User: The target is a helix-turn-helix protein from Actinomycetes.

Target sequence: MVRQPLTPEQIEAGRRLGVRLRLARAGRDLAEVAHAAGISPETLRKIETGRLPSPGFGTIVCLGEALGVPVQELAATWRGGDLPLEAVS

Starting nanobody, numbered sequentially along the chain: QLQLVESGGGLVQAGGSLRLSCTASGSTLSMGWFRQGPGKEREFVASIVVIDGSTYYADSVKGRFTISRDNAKNTLYLQMNSLKSEDTAVYYCAAVSETSYGDFEIHWGKGTRVTVSS

Folding the sequences together gives this model.
Amino acid sequence: MVRQPLTPEQIEAGRRLGVRLRLARAGRDLAEVAHAAGISPETLRKIETGRLPSPGFGTIVCLGEALGVPVQELAATWRGGDLPLEAVS
Amino acid sequence: QLQLVESGGGLVQAGGSLRLSCTASGSTLSMGWFRQGPGKEREFVASIVVIDGSTYYADSVKGRFTISRDNAKNTLYLQMNSLKSEDTAVYYCAAVSETSYGDFEIHWGKGTRVTVSS
Repeated sequence: MVRQPLTPEQIEAGRRLGVRLRLARAGRDLAEVAHAAGISPETLRKIETGRLPSPGFGTIVCLGEALGVPVQELAATWRGGDLPLEAVS
Repeated sequence: QLQLVESGGGLVQAGGSLRLSCTASGSTLSMGWFRQGPGKEREFVASIVVIDGSTYYADSVKGRFTISRDNAKNTLYLQMNSLKSEDTAVYYCAAVSETSYGDFEIHWGKGTRVTVSS
């Protein structure tokens, strides 16, 4: 099976999330935070740099706990600064 | 190398206001403020994502502090109102940049001291 390519919107969402997480980790060691969140250091590096732009929900919950960032804030970060008023439904 | 220069710290009475500034010498993906109080670990205060202007605040400062950025001047601001003695700290500007390897790296300013007297 061939995975579908990421859309530009997903790439940007992943980069926003990654930047927010990188800033939240601040000067803490990457491996230390990864272990607190129950993921490998390489997985956290990919998330922070936007190379894994849609991490699993459980990963997001554990990262929020490890970094002290509410999950809803991480979700809003991924969605973008503004919610579209017009729905595509 | 990315340089961050803070200014605006000082002595202020409780209930007062102060505005911090931080100018970056180059492109950033995000900028923010951290602080370190006496005998405490450095803690997050507020941040802004450059691409879309999204802002985030620690619960302890929500409603009192406002982060903003002048994109043309590459300058980050922190407006601090209703200051309390627990806001006394060295405030550090931080910025996230992308390396040539595609990693995200954090950079720190030297800090500016804010003292809130009761």

Reply: Every structure and outcome here reflects a computed prediction of the interface, with no laboratory measurement behind it.

User: How does the binder change F104->L fare?

Reply: It is superior to the start by the score and becomes the working design. Leucine keeps the contacts with target V19, R22 and E48 and the backbone hydrogen bond to R22, while giving up those the ring makes with R15, G18 and T49. Binder D103 gains a salt bridge to target R45, so the smaller side chain may let the loop settle more favorably.

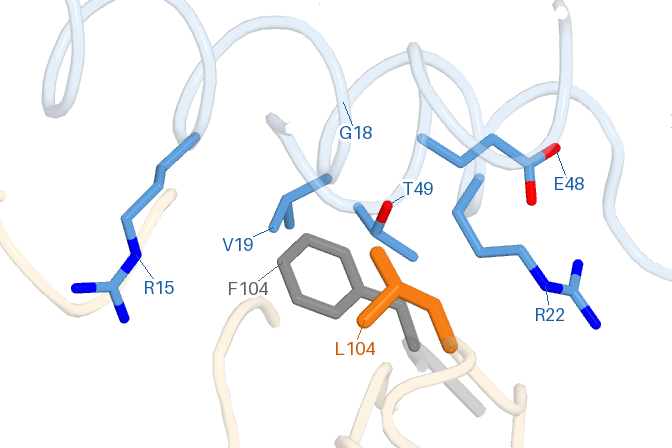
F104->L, with the old side chain gray, the new one orange, and target R15, G18, V19, R22, E48 and T49 blue. Here and below, any dashes link polar atoms that lie close in one sampled model; the discussion ignores those that don't recur across predictions.

User: What about I106->T?

Reply: This candidate is far inferior by the score. Isoleucine lies against target R22, L23 and A26, whereas threonine offers only a hydrogen bond to R22. Binder S30 and V49 gain contact with target V19, but losing the nonpolar cover over L23 and A26 probably matters more.

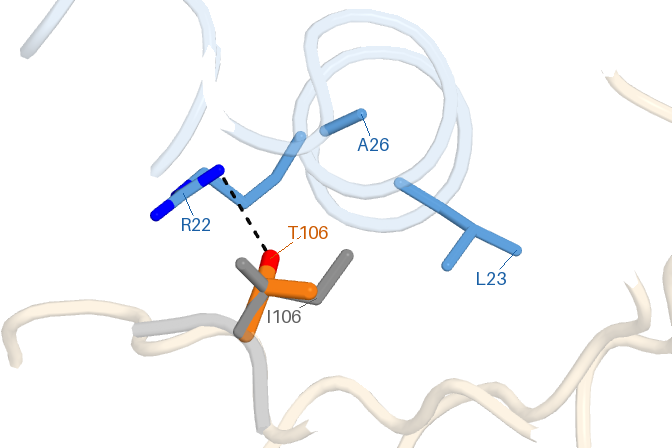
I106->T beside target R22, L23 and A26.

User: What happens with V96->F?

Reply: By the score, it is far inferior to the working design. Valine sits against target R22 and L23, and with phenylalanine the binder cannot be placed reliably. There may be too little room for a ring against this helix.

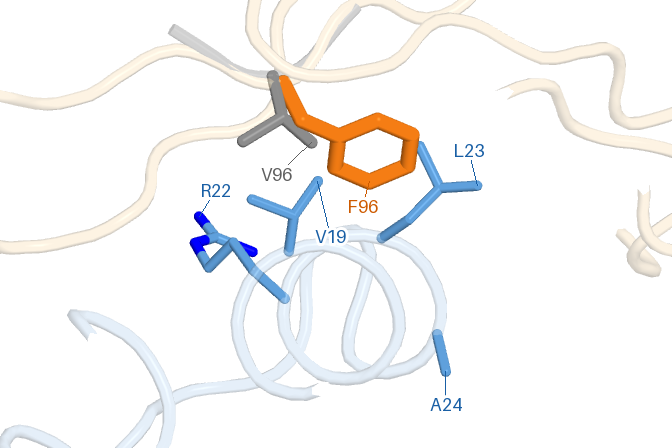
V96->F laid onto the earlier design's pose, with target V19, R22, L23 and A24.

User: And I106->L?

Reply: It is inferior by the score, so I106 stays. Leucine still reaches target L23 and A26 but loses R22, while binder S30 picks up target V19. The two side chains are equal in size and both nonpolar, which suggests that the position of the branch matters.

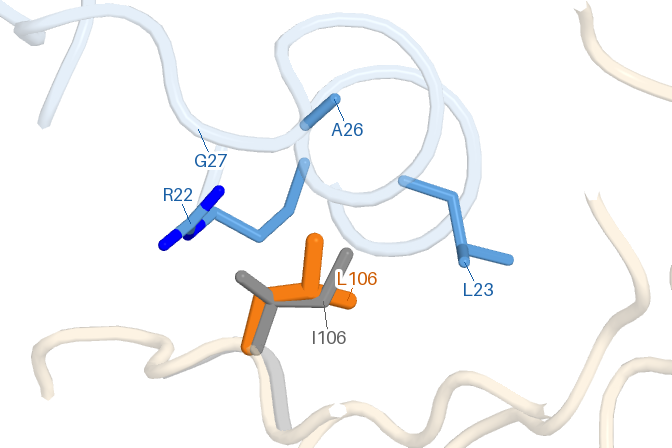
I106->L near target R22, L23, A26 and G27.

User: How does S47->N compare?

Reply: The score rates it inferior. Serine only grazes target R20 and L23. Asparagine makes fuller contact with L23, but binder Y56 loses its contact with target R20. The larger amide may disturb the neighboring packing for little return.

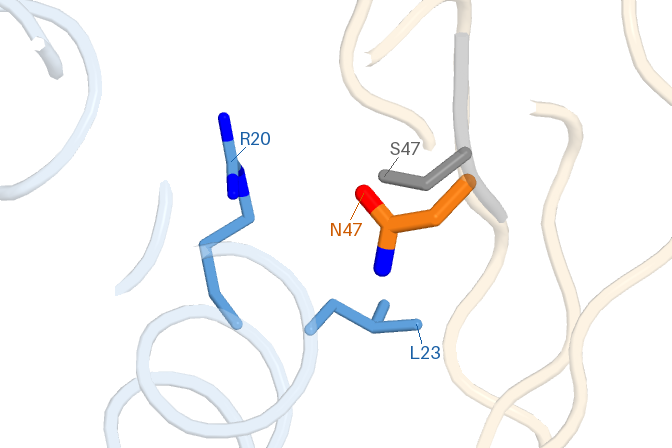
S47->N with target R20 and L23.

User: What do D103->Y and L104->Q do together?

Reply: The pair is far inferior by the score. Tyrosine rests on target R45 but cannot replace aspartate's salt bridge. Glutamine forms a hydrogen bond to the backbone of target E48, in place of leucine's packing on V19, R22 and E48 and its backbone bond to R22. Binder S30 gains contact with target V19. Either substitution could account for the drop.

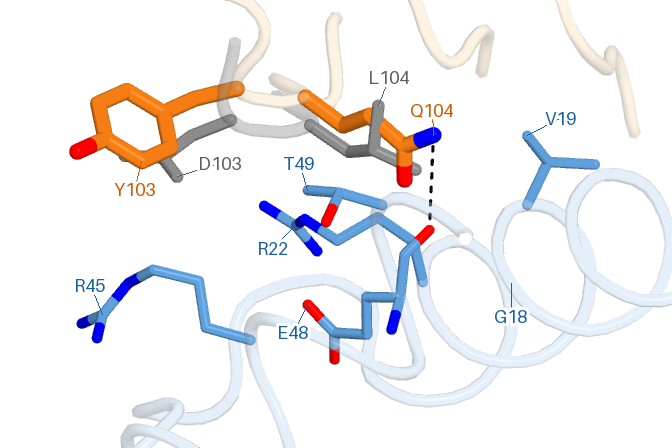
L104->Q and D103->Y among target G18, V19, R22, R45, E48 and T49.

User: And S47->D with L104->Y?

Reply: This candidate is superior by the score, and both changes enter the working design. Where serine hardly reaches the target, aspartate forms a salt bridge with R20 and contacts L23. Tyrosine retains leucine's interactions and adds target T49. Elsewhere, binder V49 meets target V19, binder Y56 meets target V69, and binder S54 gains a backbone hydrogen bond to target R20. Pairing an acid with this arginine-rich helix is a plausible benefit, though this comparison alone cannot separate the two changes.

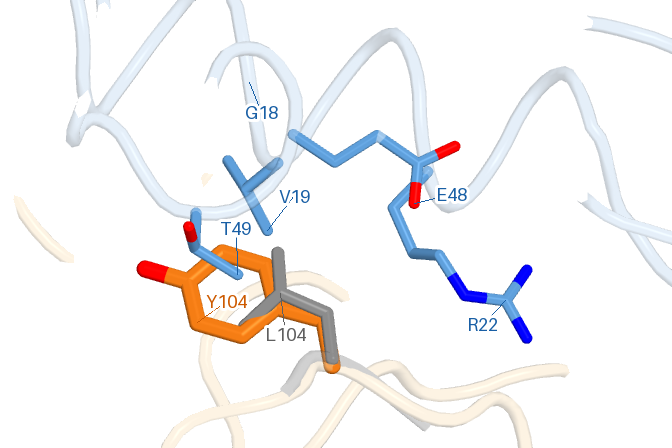
L104->Y against target G18, V19, R22, E48 and T49.

User: What does I106->L do in this background?

Reply: It again comes out inferior by the score. Isoleucine spans target R22, L23 and A26, while leucine now touches only A26. Seeing this in both backgrounds supports the idea that isoleucine's shape suits the spot where the target helix gives way to a loop.

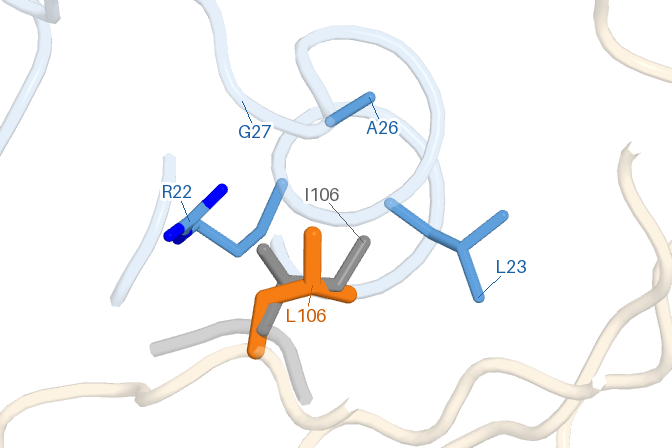
I106->L beside target R22, L23, A26 and G27.

User: How about V96->W together with D103->R?

Reply: The result is far inferior by the score. In the working design, V96 nestles against target V19, R22 and L23, and D103 only brushes target R45 and T49. The candidate has no dependable predicted arrangement. Tryptophan could crowd the helix and arginine could repel target R45, but neither effect is isolated.

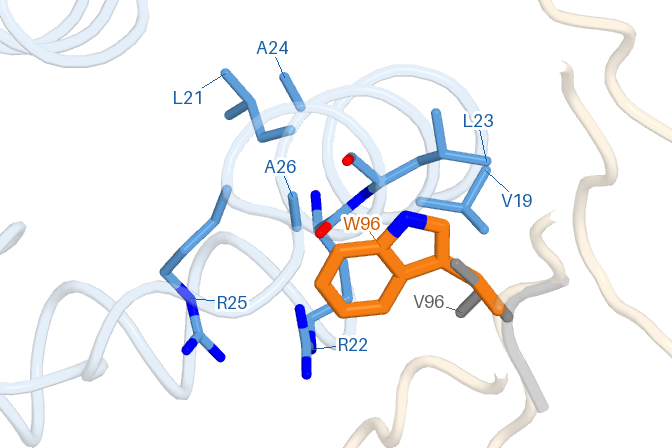
V96->W overlaid on the earlier design's pose, with target V19 and L21 through A26.

User: What comes of Y101->W with Y104->S?

Reply: The score is about level, and the working design keeps both tyrosines. Binder Y101 skims target R51, and tryptophan finds no consistent partner. Serine retains the contact and backbone hydrogen bond with target R22 but loses V19, E48 and T49. The ring at 104 may therefore add little overall, although the paired change leaves that uncertain.

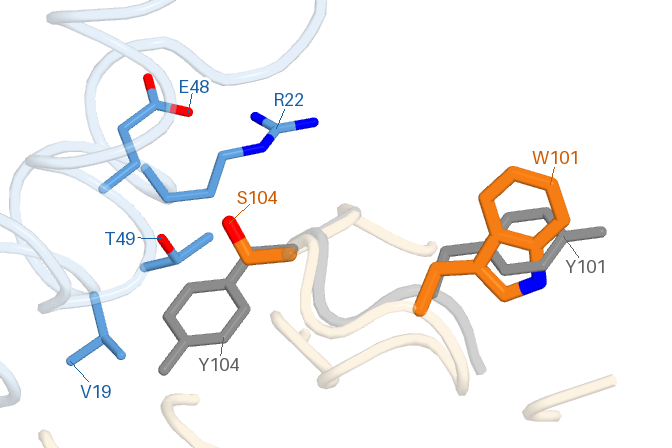
Y104->S and Y101->W, with target V19, R22, E48 and T49.

User: What is the effect of S30->A?

Reply: Alanine is inferior by the score. Serine lies against target V19, which alanine scarcely reaches, and binder I106 loses its contact with target L23. Removing the hydroxyl may loosen the fit along this helix, though no hydrogen bond from S30 to the target is predicted.

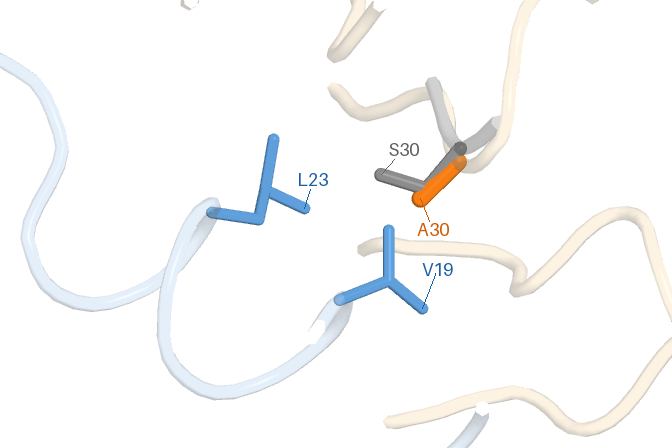
S30->A near target V19 and L23.

User: And Y104->L?

Reply: It is superior by the score and is carried into the working design. Leucine gives up target T49 but keeps V19, R22, E48 and the backbone bond to R22, while binder V49 gains target R16. A compact nonpolar side chain seems to fit better here than a ring. This design also differs from the first candidate only by S47->D and ranks above it, which supports a benefit from the aspartate itself.

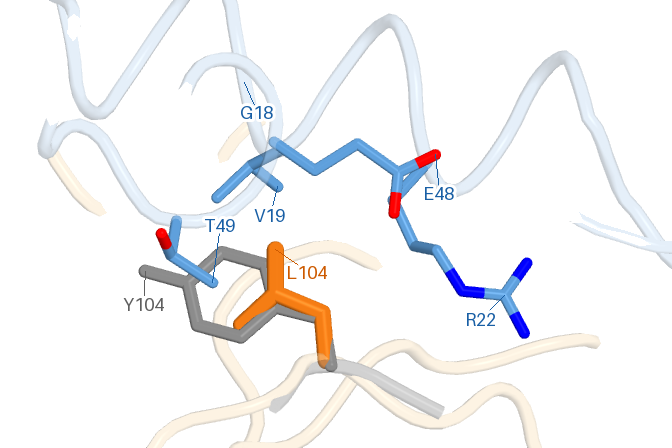
Y104->L among target G18, V19, R22, E48 and T49.

User: How does L104->D turn out?

Reply: It proves far inferior by the score. Leucine's fit against target V19, R22 and E48 gives way to a complex that cannot be modelled with confidence. Despite the nearby arginine, a carboxylate probably sits poorly beside nonpolar V19 and negatively charged E48.

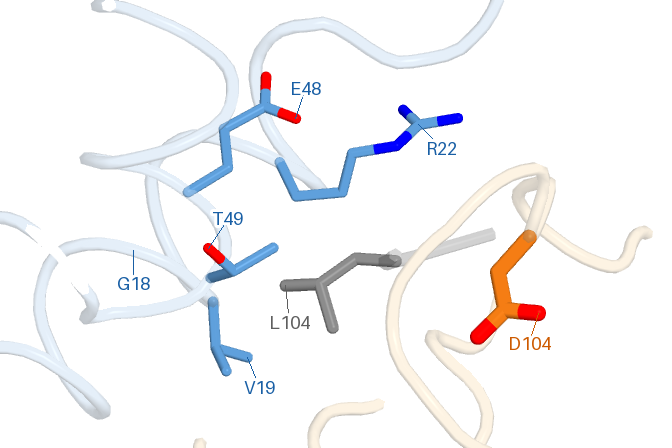
L104->D placed on the earlier design's pose, with target G18, V19, R22, E48 and T49.

User: What about I51->L?

Reply: The two are roughly tied by the score, so I51 stays. Isoleucine contacts target E12 and R15, whereas leucine only brushes E12 and R16, and binder V49 loses target R16. These contacts with long, flexible charged side chains appear to count for little.

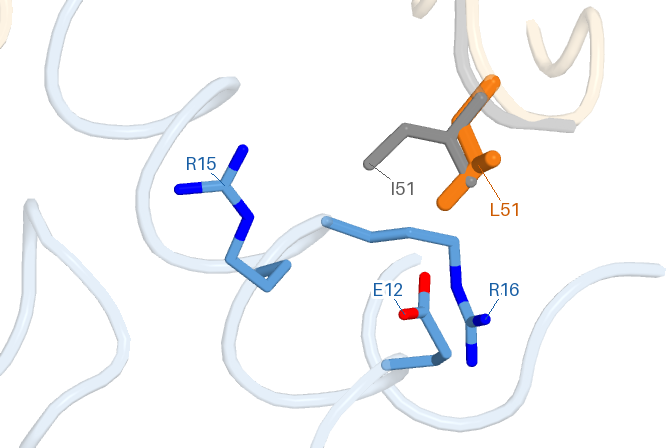
I51->L beside target E12, R15 and R16.

User: What happens when S30->W is combined with E105->W?

Reply: By the score, the combination is far inferior. Beforehand, S30 sits on target V19 and E105 has only a glancing contact with target R22. With both tryptophans, no trustworthy placement emerges. Crowding at the closely fitted position 30 is possible, but so is a cost from added bulk or lost charge at 105.

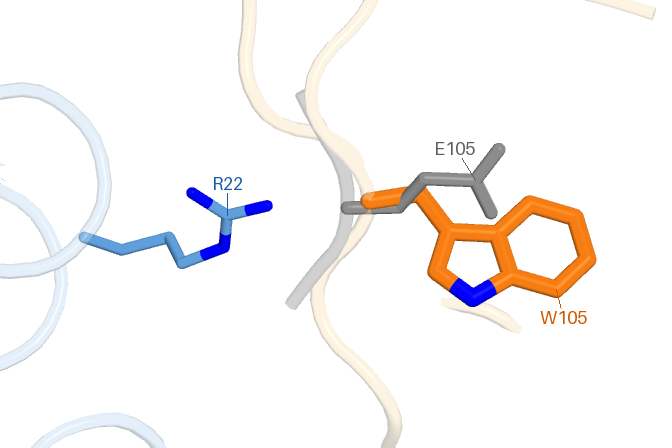
E105->W laid onto the earlier design's pose, next to target R22.

User: How does Y56->F compare?

Reply: It is about even by the score and is not adopted. Phenylalanine keeps tyrosine's contacts with target V69, P70 and E73 and adds R20, while binder V49 loses target R16. The tyrosine hydroxyl seems dispensable.

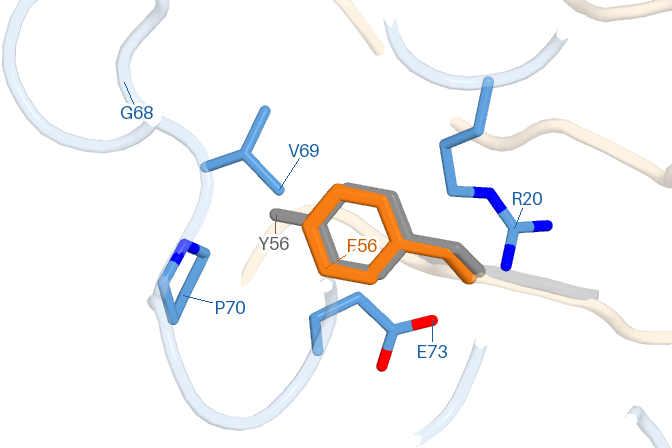
Y56->F with target R20, G68, V69, P70 and E73.

User: And Y56->L?

Reply: The score is essentially unchanged, and Y56 remains. Leucine keeps target E73 and adds R20, but lets go of V69 and P70 in the target loop. Binder K62 gains a salt bridge to target E73, and binder V49 loses target R16. The gains may offset the losses, and a ring does not appear essential here.

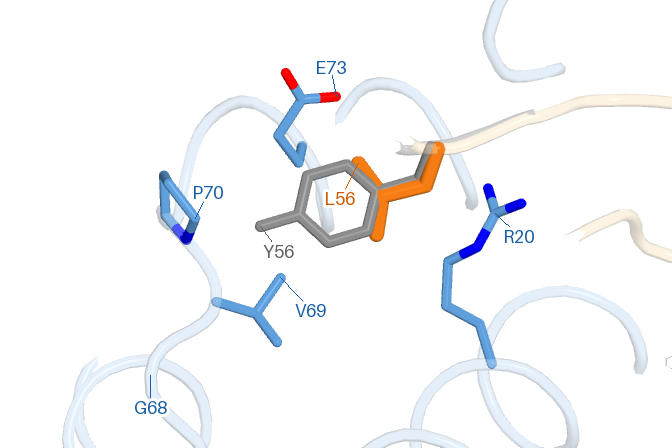
Y56->L near target R20, G68, V69, P70 and E73.

User: Which design is best overall?

Reply: The working design carrying S47->D and F104->L is best. It is far superior to the start by the score, and its interface is predicted with confidence.

Final sequence: QLQLVESGGGLVQAGGSLRLSCTASGSTLSMGWFRQGPGKEREFVADIVVIDGSTYYADSVKGRFTISRDNAKNTLYLQMNSLKSEDTAVYYCAAVSETSYGDLEIHWGKGTRVTVSS

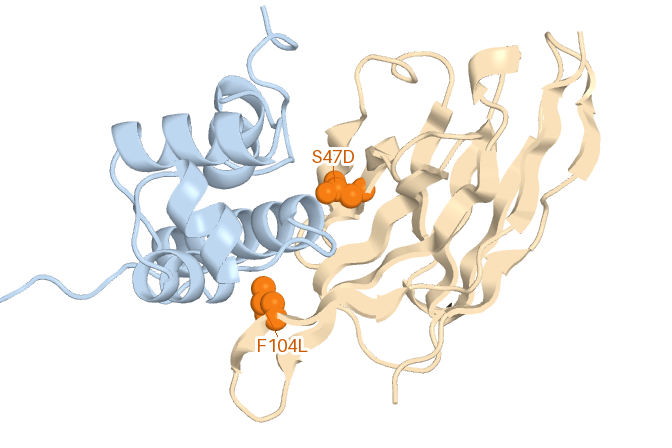
The whole final complex, with the target pale blue, the binder pale orange, and side chains that differ from the start as orange spheres.

User: What does this target want from a binder?

Reply: The predictions favor closely fitted, mostly nonpolar cover over target V19, R22, L23 and A26. On the binder, that means valine at 96, isoleucine at 106, and leucine at 104 with its backbone hydrogen bond to target R22. Serine is preferred to alanine at 30. Binder L29, F34, F44 and W108 complete this patch, though no candidate varies them.

Beside the patch, the predictions favor aspartate at binder position 47, paired with target R20. Binder D52 makes a similar, untested salt bridge to target R16. Binder positions 51 and 56 are more forgiving, with leucine tolerated at either and phenylalanine at 56.

They argue against phenylalanine at 96, aspartate at 104, threonine or leucine at 106, and asparagine at 47. Tryptophan at 30, 96 or 105, glutamine at 104, and tyrosine or arginine at 103 also deserve caution, although each appears only in a paired change. Overall, the predictions favor matching shape and well-placed charge over added bulk.